Researcher: The target is the DUF5678 domain-containing protein from Adhaeribacter.
Target sequence: MYDIEKDFVFFLENENNLKREYKDQYILIREQKVIEGFDSFFAAYKKGLELFAQDKLCIQHCDPRKKLSWINR
Starting nanobody, numbered sequentially along its chain: QVKLQESGGGLVQPGGSLRLSCASSVPIFPFSVMGWYRQAPGKQRELVAGINRGGNTDYADSVKGRFTISRDDAKNTVFLQMNSLTTEDTAVYYCNALERGRGFFLPYWGQGTQVTVSS

Here is the predicted structure of the unmutated complex.
Amino acid sequence: MYDIEKDFVFFLENENNLKREYKDQYILIREQKVIEGFDSFFAAYKKGLELFAQDKLCIQHCDPRKKLSWINR
Amino acid sequence: QVKLQESGGGLVQPGGSLRLSCASSVPIFPFSVMGWYRQAPGKQRELVAGINRGGNTDYADSVKGRFTISRDDAKNTVFLQMNSLTTEDTAVYYCNALERGRGFFLPYWGQGTQVTVSS
Repeated sequence: MYDIEKDFVFFLENENNLKREYKDQYILIREQKVIEGFDSFFAAYKKGLELFAQDKLCIQHCDPRKKLSWINR
Repeated sequence: QVKLQESGGGLVQPGGSLRLSCASSVPIFPFSVMGWYRQAPGKQRELVAGINRGGNTDYADSVKGRFTISRDDAKNTVFLQMNSLTTEDTAVYYCNALERGRGFFLPYWGQGTQVTVSS
């Protein structure tokens, strides 16, 4: 069973580094790894469903001006 | 509880047109994106068109200029207008929606509607 919470935690714990590396991109995360970064949500949506059609998708926007917190999950 | 129901498929001659509808059992406004996918026998399911909450759209290269996706939030329905159809457009067309969850997106799929383009 895919554990989406581990991937969200992975993003939160690495948020500053990921936002620097994938600035303003959308990243698809699986099994605590970045699969790929995309310039648009549509591109991430397409790739996510190609790879994981029936599963929850961890897609995060690497916006350097916004920081997620455990409260805003 | 979310149900997506496609309609409007059928048999059409090359060069013809069809309009597909995807009716949602719940309001569609909260979905981050809705889209149309298609799958021909023996092929992988592919994105045809997508539309987000703001009305921004994206299309597969093979359908650009021929297909138009649109949404009507008041009717809880997404449409795919398909013009200038060819035999290569023959497929089962599926509606998809992404619901935003806490830190993730949850996909929903319709049952599909058959589109057959043949002379």
No binding measurements enter this discussion; the structures and the outcomes alike are computed. Take the first round, G35M/F105N, with G35 in CDR1 and F105 in CDR3. Gain, loss or no change?

Modeller: Loss, and a large one by prediction; the start remains the running best. F105 lies against the target's F41 and I59, and its backbone pairs with the backbone of the target's L57. G35 only grazes the target's Y45. With both mutations in, the model finds no placement it trusts for either residue. A likely reason is that asparagine is polar, and a poor substitute for phenylalanine on greasy neighbours.

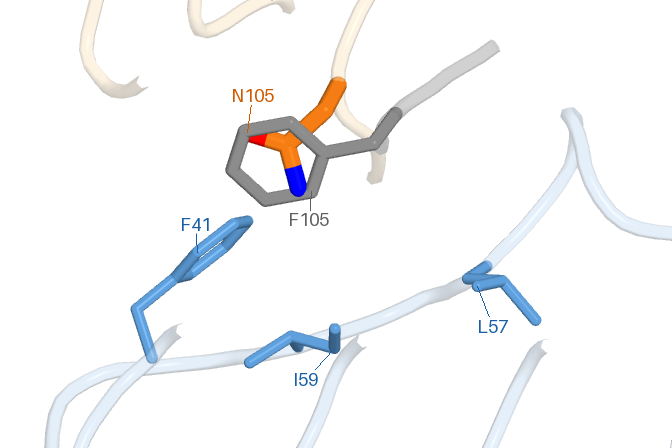
F105N beside the target's F41, L57 and I59, with the old side chain in gray, the new one in orange and the target's residues in blue. Throughout, dashed lines are the polar contacts of just the one model drawn; the text goes by what most predictions agree on, which may be fewer bonds.

Researcher: Next is V33Y/N56V, again on the start, with V33 in CDR1 and N56 in CDR2. What verdict would you give it for binding the target?

Modeller: Unfavourable; predicted binding goes down a long way, and the start stays in front. V33 is a small side chain nestled against the target's F41, F42 and Y45, while N56 makes only slight contact with F42. Neither replacement gets a dependable position. Tyrosine is much bulkier than valine and may crowd that spot, though the round can't separate it from N56V.

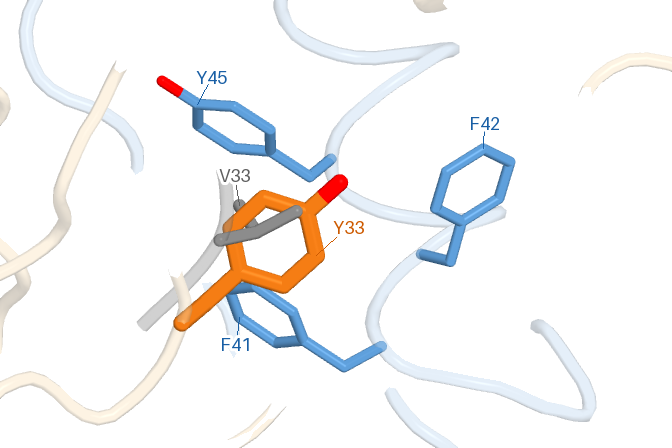
V33Y beside the target's F41, F42 and Y45.

Researcher: The third round is S32H/N52L, with S32 in CDR1 and N52 in CDR2. Does it improve, impair or maintain binding?

Modeller: It likely improves binding, by a plain margin, and becomes the running best. S32 has no lasting contact with the target, whereas H32 rests on the target's F41. N52 already touches F42, and L52 reaches both F41 and F42. There is a cost: V33 lets go of F42 and P107 of L49. My inference is that greasy leucine suits the two phenylalanines better than polar asparagine. The mutations arrive together, so their shares are unknown.

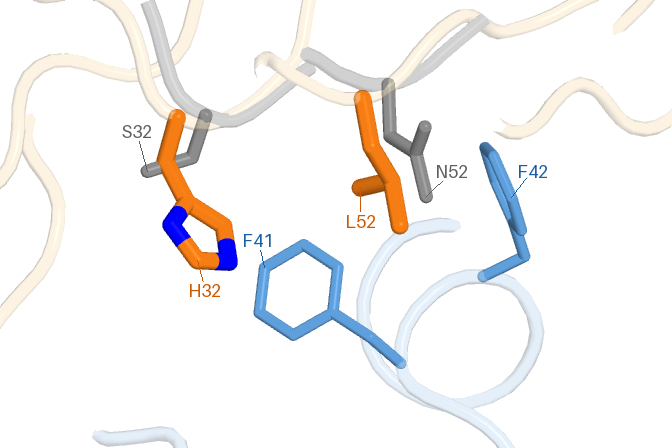
S32H and N52L beside the target's F41 and F42.

Researcher: So H32 and L52 are carried forward. On that background comes L98T/R100K, both in CDR3. Gain, loss or no change?

Modeller: Loss, predicted to be large, so the running best stands. L98 fills a space among the target's F41, Y45 and L57. R100 sits near the target's R73, positive beside positive, and lysine would keep that charge. Neither new side chain is placed with confidence. Threonine is smaller and more polar than leucine, which probably leaves the greasy contact poorly filled.

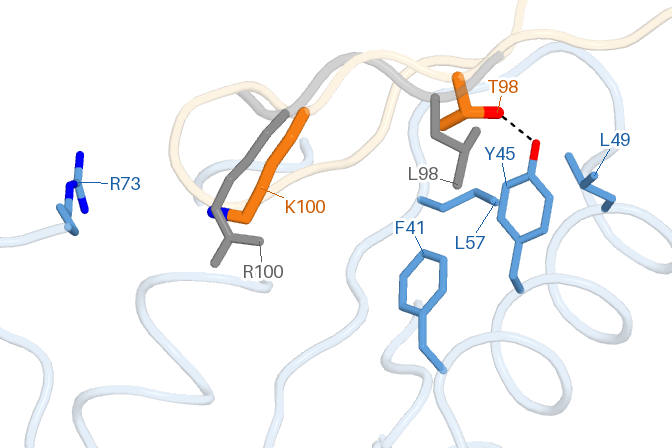
L98T and R100K beside the target's F41, Y45, L57 and R73.

Researcher: Now V33L in CDR1 with L106F in CDR3. What verdict for binding the target?

Modeller: Unfavourable; the modelled binding falls sharply, and the running best is unchanged. Yet the mutated residues keep their contacts. L33 touches the target's F41 and Y45 as V33 does, and adds F42; F106 stays on K56 as L106 does. The losses are elsewhere: L47 leaves K46, L98 leaves L57, and W109 gives up its side-chain hydrogen bond to the backbone of A53, gaining only contact with Q54. Perhaps the larger side chains shift the nanobody slightly.

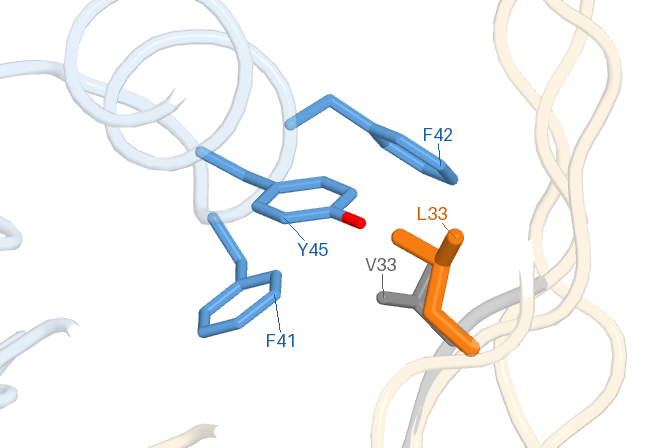
V33L beside the target's F41, F42 and Y45.

Researcher: Then G50Y in CDR2 with N96V in CDR3. Would you expect it to improve, impair or maintain binding?

Modeller: It likely impairs binding, and heavily; the running best holds. G50 barely meets the target's F42, while N96 both hydrogen-bonds to Y45 and lies against it. Neither Y50 nor V96 settles into a reliable position. Valine's side chain can't form a hydrogen bond, so that link to Y45 is probably lost, but the bulky Y50 could be equally to blame.

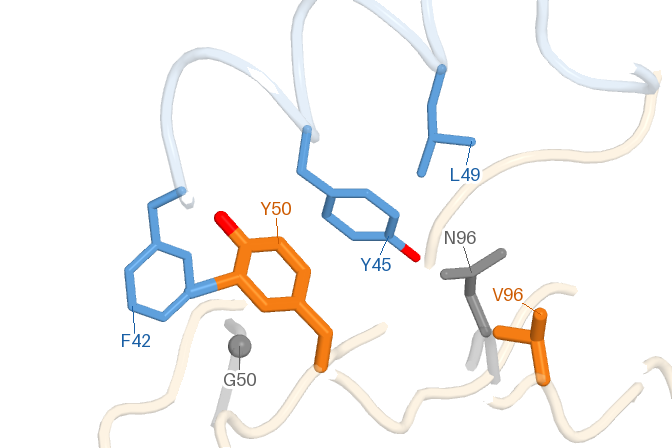
G50Y and N96V beside the target's F42 and Y45.

Researcher: The next round is R100E/F105R, both in CDR3. Gain, loss or no change?

Modeller: Loss, again large in the predictions, with no change to the running best. On charge alone, R100E looks sensible, since it puts a negative group where an arginine sits near the target's R73. But F105, resting on the target's F41 and I59, becomes a charged arginine in the same round. Neither residue is confidently placed. I'd suspect the charge at 105, which is badly suited to greasy surroundings.

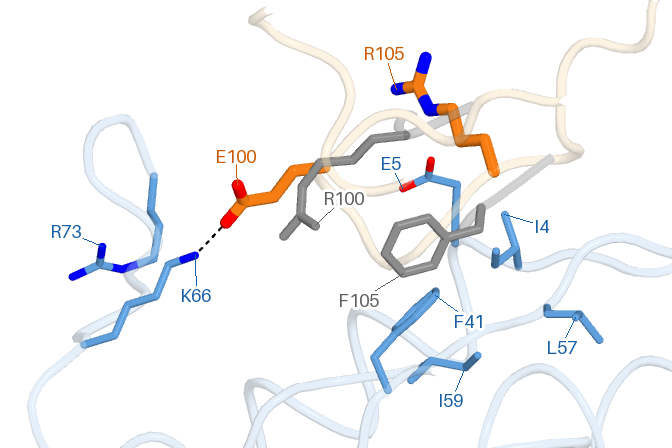
R100E and F105R beside the target's F41, L57, I59 and R73.

Researcher: Back to CDR2 with G50F/N56E. What verdict would you give?

Modeller: Unfavourable; expected binding drops far, and the running best stays. Both original residues have only a light touch on the target's F42, so little direct contact is at stake. The model still can't fix a position for F50 or E56. Going from glycine to phenylalanine adds a great deal of bulk, and a lack of room is a plausible cause, though not a proven one.

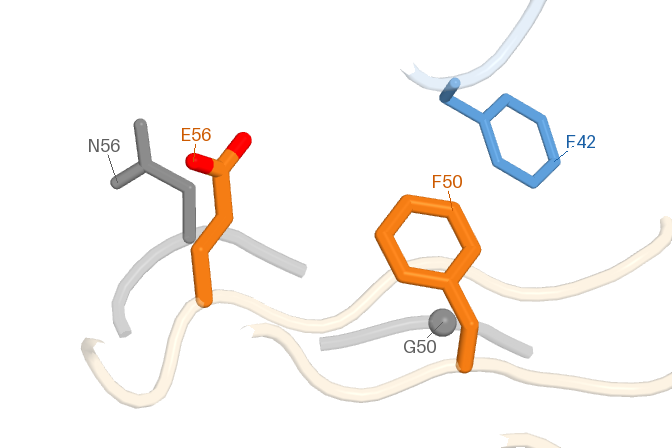
G50F and N56E beside the target's F42.

Researcher: Next, L98P/F105Y in CDR3. Does this improve, impair or maintain binding?

Modeller: It likely impairs binding by a wide margin, so the running best is kept. L98 and F105 between them cover the target's F41, Y45, L57 and I59, and F105 also holds the backbone pairing with L57. Both replacements lose a trustworthy position. Proline is rigid and may disturb the loop, which means this round says little about whether tyrosine alone would be tolerated at 105.

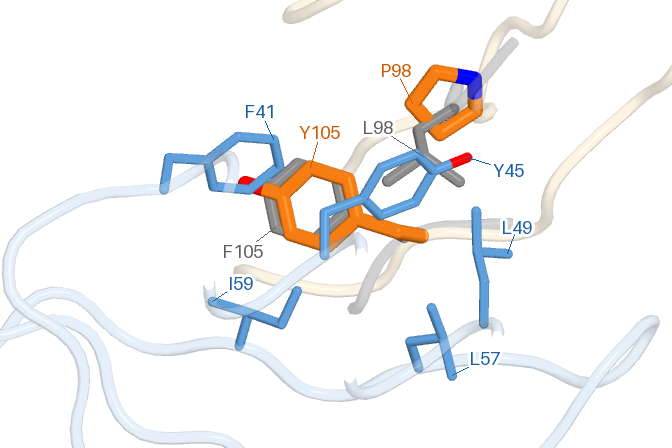
L98P and F105Y beside the target's F41, Y45, L57 and I59.

Researcher: And G50R in CDR2 with L98G in CDR3? Gain, loss or no change?

Modeller: Loss, computed as large; the running best doesn't move. G50 has its faint contact with the target's F42, and L98 its fuller one with F41, Y45 and L57. No firm placement emerges for R50 or G98. Glycine has no side chain to fill leucine's place, which is probably part of the damage, while R50 brings both bulk and charge.

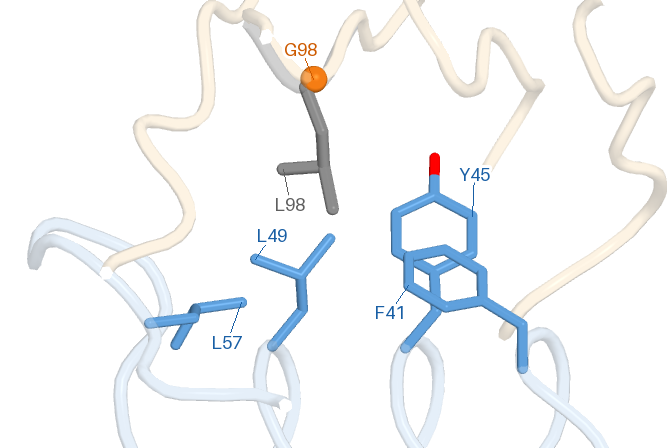
L98G beside the target's F41, Y45 and L57, with the variant laid onto the earlier design's pose.

Researcher: Now two neighbours in CDR3, F104W/F105M. What verdict for binding?

Modeller: Unfavourable; predicted binding goes down substantially, and the running best survives. This time the contacts can be read. F104 touches the target's I4 and K56, but W104 keeps only I4. M105 holds F41 and the backbone pairing with L57, but loses I59. P107 picks up L49, which isn't enough to compensate. Phenylalanine's size and flat ring seem to suit these spots better, though the two changes can't be separated.

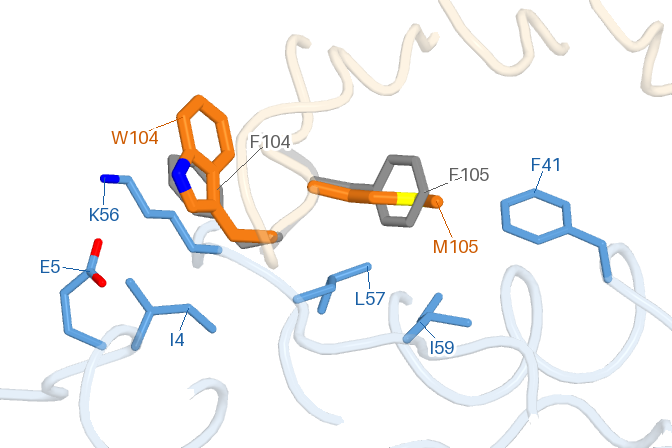
F104W and F105M beside the target's I4, F41, K56 and I59.

Researcher: Then D58L in CDR2 with R100Y in CDR3. Improve, impair or maintain?

Modeller: It likely impairs binding, and strongly; the running best remains. D58 lies on the target's F42, and R100 is the arginine close to R73. Replacing R100 with tyrosine removes that clash of like charges, yet the prediction still collapses, with neither new residue reliably placed. The contacts don't explain why, or which mutation matters more.

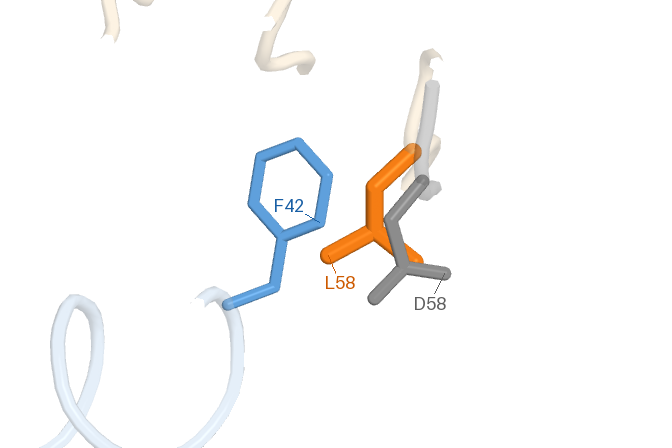
D58L beside the target's F42.

Researcher: D58E in CDR2 with F104E in CDR3: gain, loss or no change?

Modeller: Loss, a large one in the model, and the running best is retained. E58 keeps its negative charge and its contact with the target's F42, just as D58 does. The visible change is at 104, where F104 sits firmly on I4 and K56 but E104 only brushes I4, L57 and Q60. A charged side chain probably makes a poor partner for I4, so F104E is the likelier culprit.

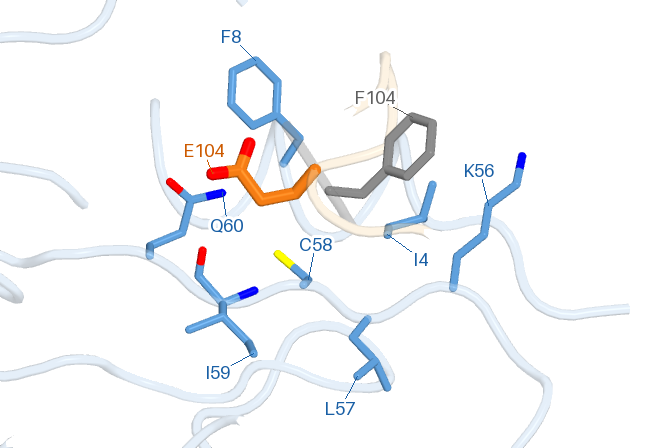
F104E beside the target's I4, K56, L57 and Q60.

Researcher: Next, D58Y in CDR2 and L98Y in CDR3. What verdict?

Modeller: Unfavourable; modelled binding falls steeply, and the running best stands. D58 gives up its known place on the target's F42, and L98 its place among F41, Y45 and L57; neither tyrosine has a credible position. Tyrosine is greasy enough for such neighbours but larger than leucine, so the space at 98 may simply be too tight.

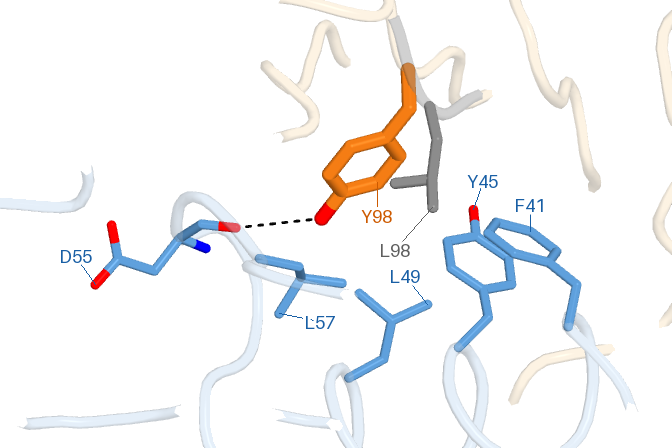
L98Y beside the target's F41, Y45 and L57.

Researcher: Now H32V in CDR1 with R102W in CDR3. Does it improve, impair or maintain binding?

Modeller: It likely impairs binding, plainly rather than drastically, so H32 and R102 stay. V32 still touches the target's F41, as H32 does. R102's side chain hydrogen-bonds to the backbone of the target's W70 and lies on that residue; W102 moves to R73 instead. P107 gains L49, but G103 loses its backbone hydrogen bond to Q60, and L106 its contact with K56. Tryptophan can't replace arginine's charge, and the changes around 102 look the more telling.

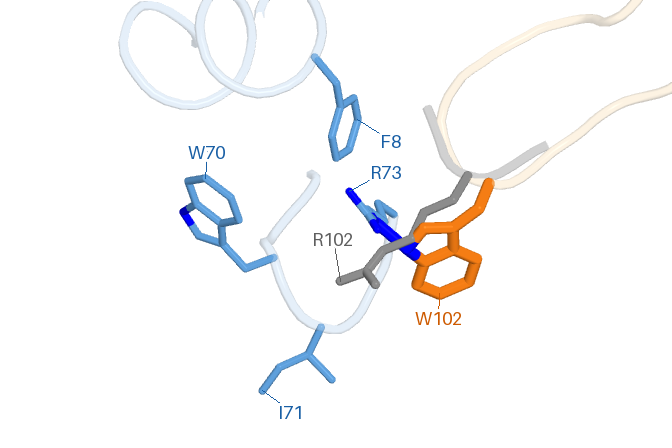
R102W beside the target's W70 and R73.

Researcher: And I51L in CDR2 with F104Y in CDR3? Gain, loss or no change?

Modeller: Gain, predicted to be a plain one, and this becomes the running best. L51 only skims the target's F42, exactly as I51 does. Y104 keeps both of F104's contacts, I4 and K56. P107 recovers L49, while L98 lets go of L57. Tyrosine keeps the aromatic ring and adds a polar group, which may suit a site shared by a greasy residue and a lysine. I51L can't be ruled out as a contributor.

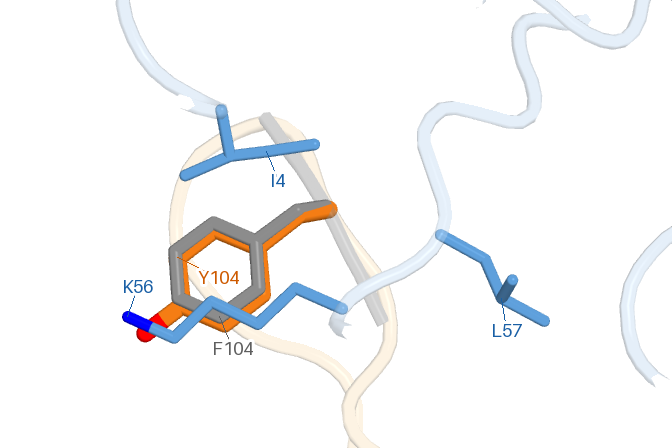
F104Y beside the target's I4 and K56.

Researcher: Which design is the overall best, then?

Modeller: That last one, carrying S32H, I51L, N52L and F104Y. It is predicted to bind far better than the start, with moderate confidence in its interface.
Best design: QVKLQESGGGLVQPGGSLRLSCASSVPIFPFHVMGWYRQAPGKQRELVAGLLRGGNTDYADSVKGRFTISRDDAKNTVFLQMNSLTTEDTAVYYCNALERGRGYFLPYWGQGTQVTVSS

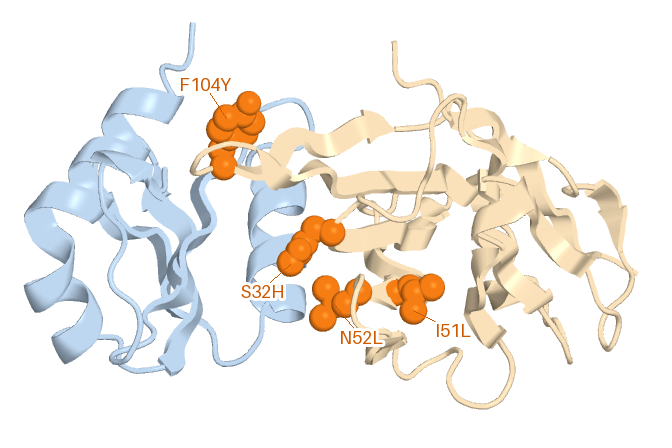
The whole complex, with the target in pale blue, the nanobody in pale orange and the side chains that differ from the start as orange spheres.

Researcher: What does this target want from a binder?

Modeller: The predictions favour a greasy, well-fitted centre. The target's F41, F42 and Y45 take V33, L52 and L98, with H32 also on F41. At 98, threonine, proline, glycine and tyrosine all fail, always alongside another mutation, so leucine is the safe choice. V33 is best left alone too, as tyrosine and leucine both come with large losses.

F105 should stay aromatic and uncharged: asparagine, arginine and methionine all accompany losses, and tyrosine is untested on its own. At 104, an aromatic ring that reaches both I4 and K56 is favoured; tyrosine does so in the best design, while tryptophan loses K56 and glutamate loses firm contact with both.

Around that centre, keep the polar links: N96 to Y45, W109 to the backbone of A53, and D58, which forms a salt bridge with K46 in the best design. Keep R102 as well, despite its closeness to R73. Avoid bulk at G50, where tyrosine, phenylalanine and arginine all coincide with collapse. Most of these lessons come from paired mutations, so single changes would be the way to firm them up.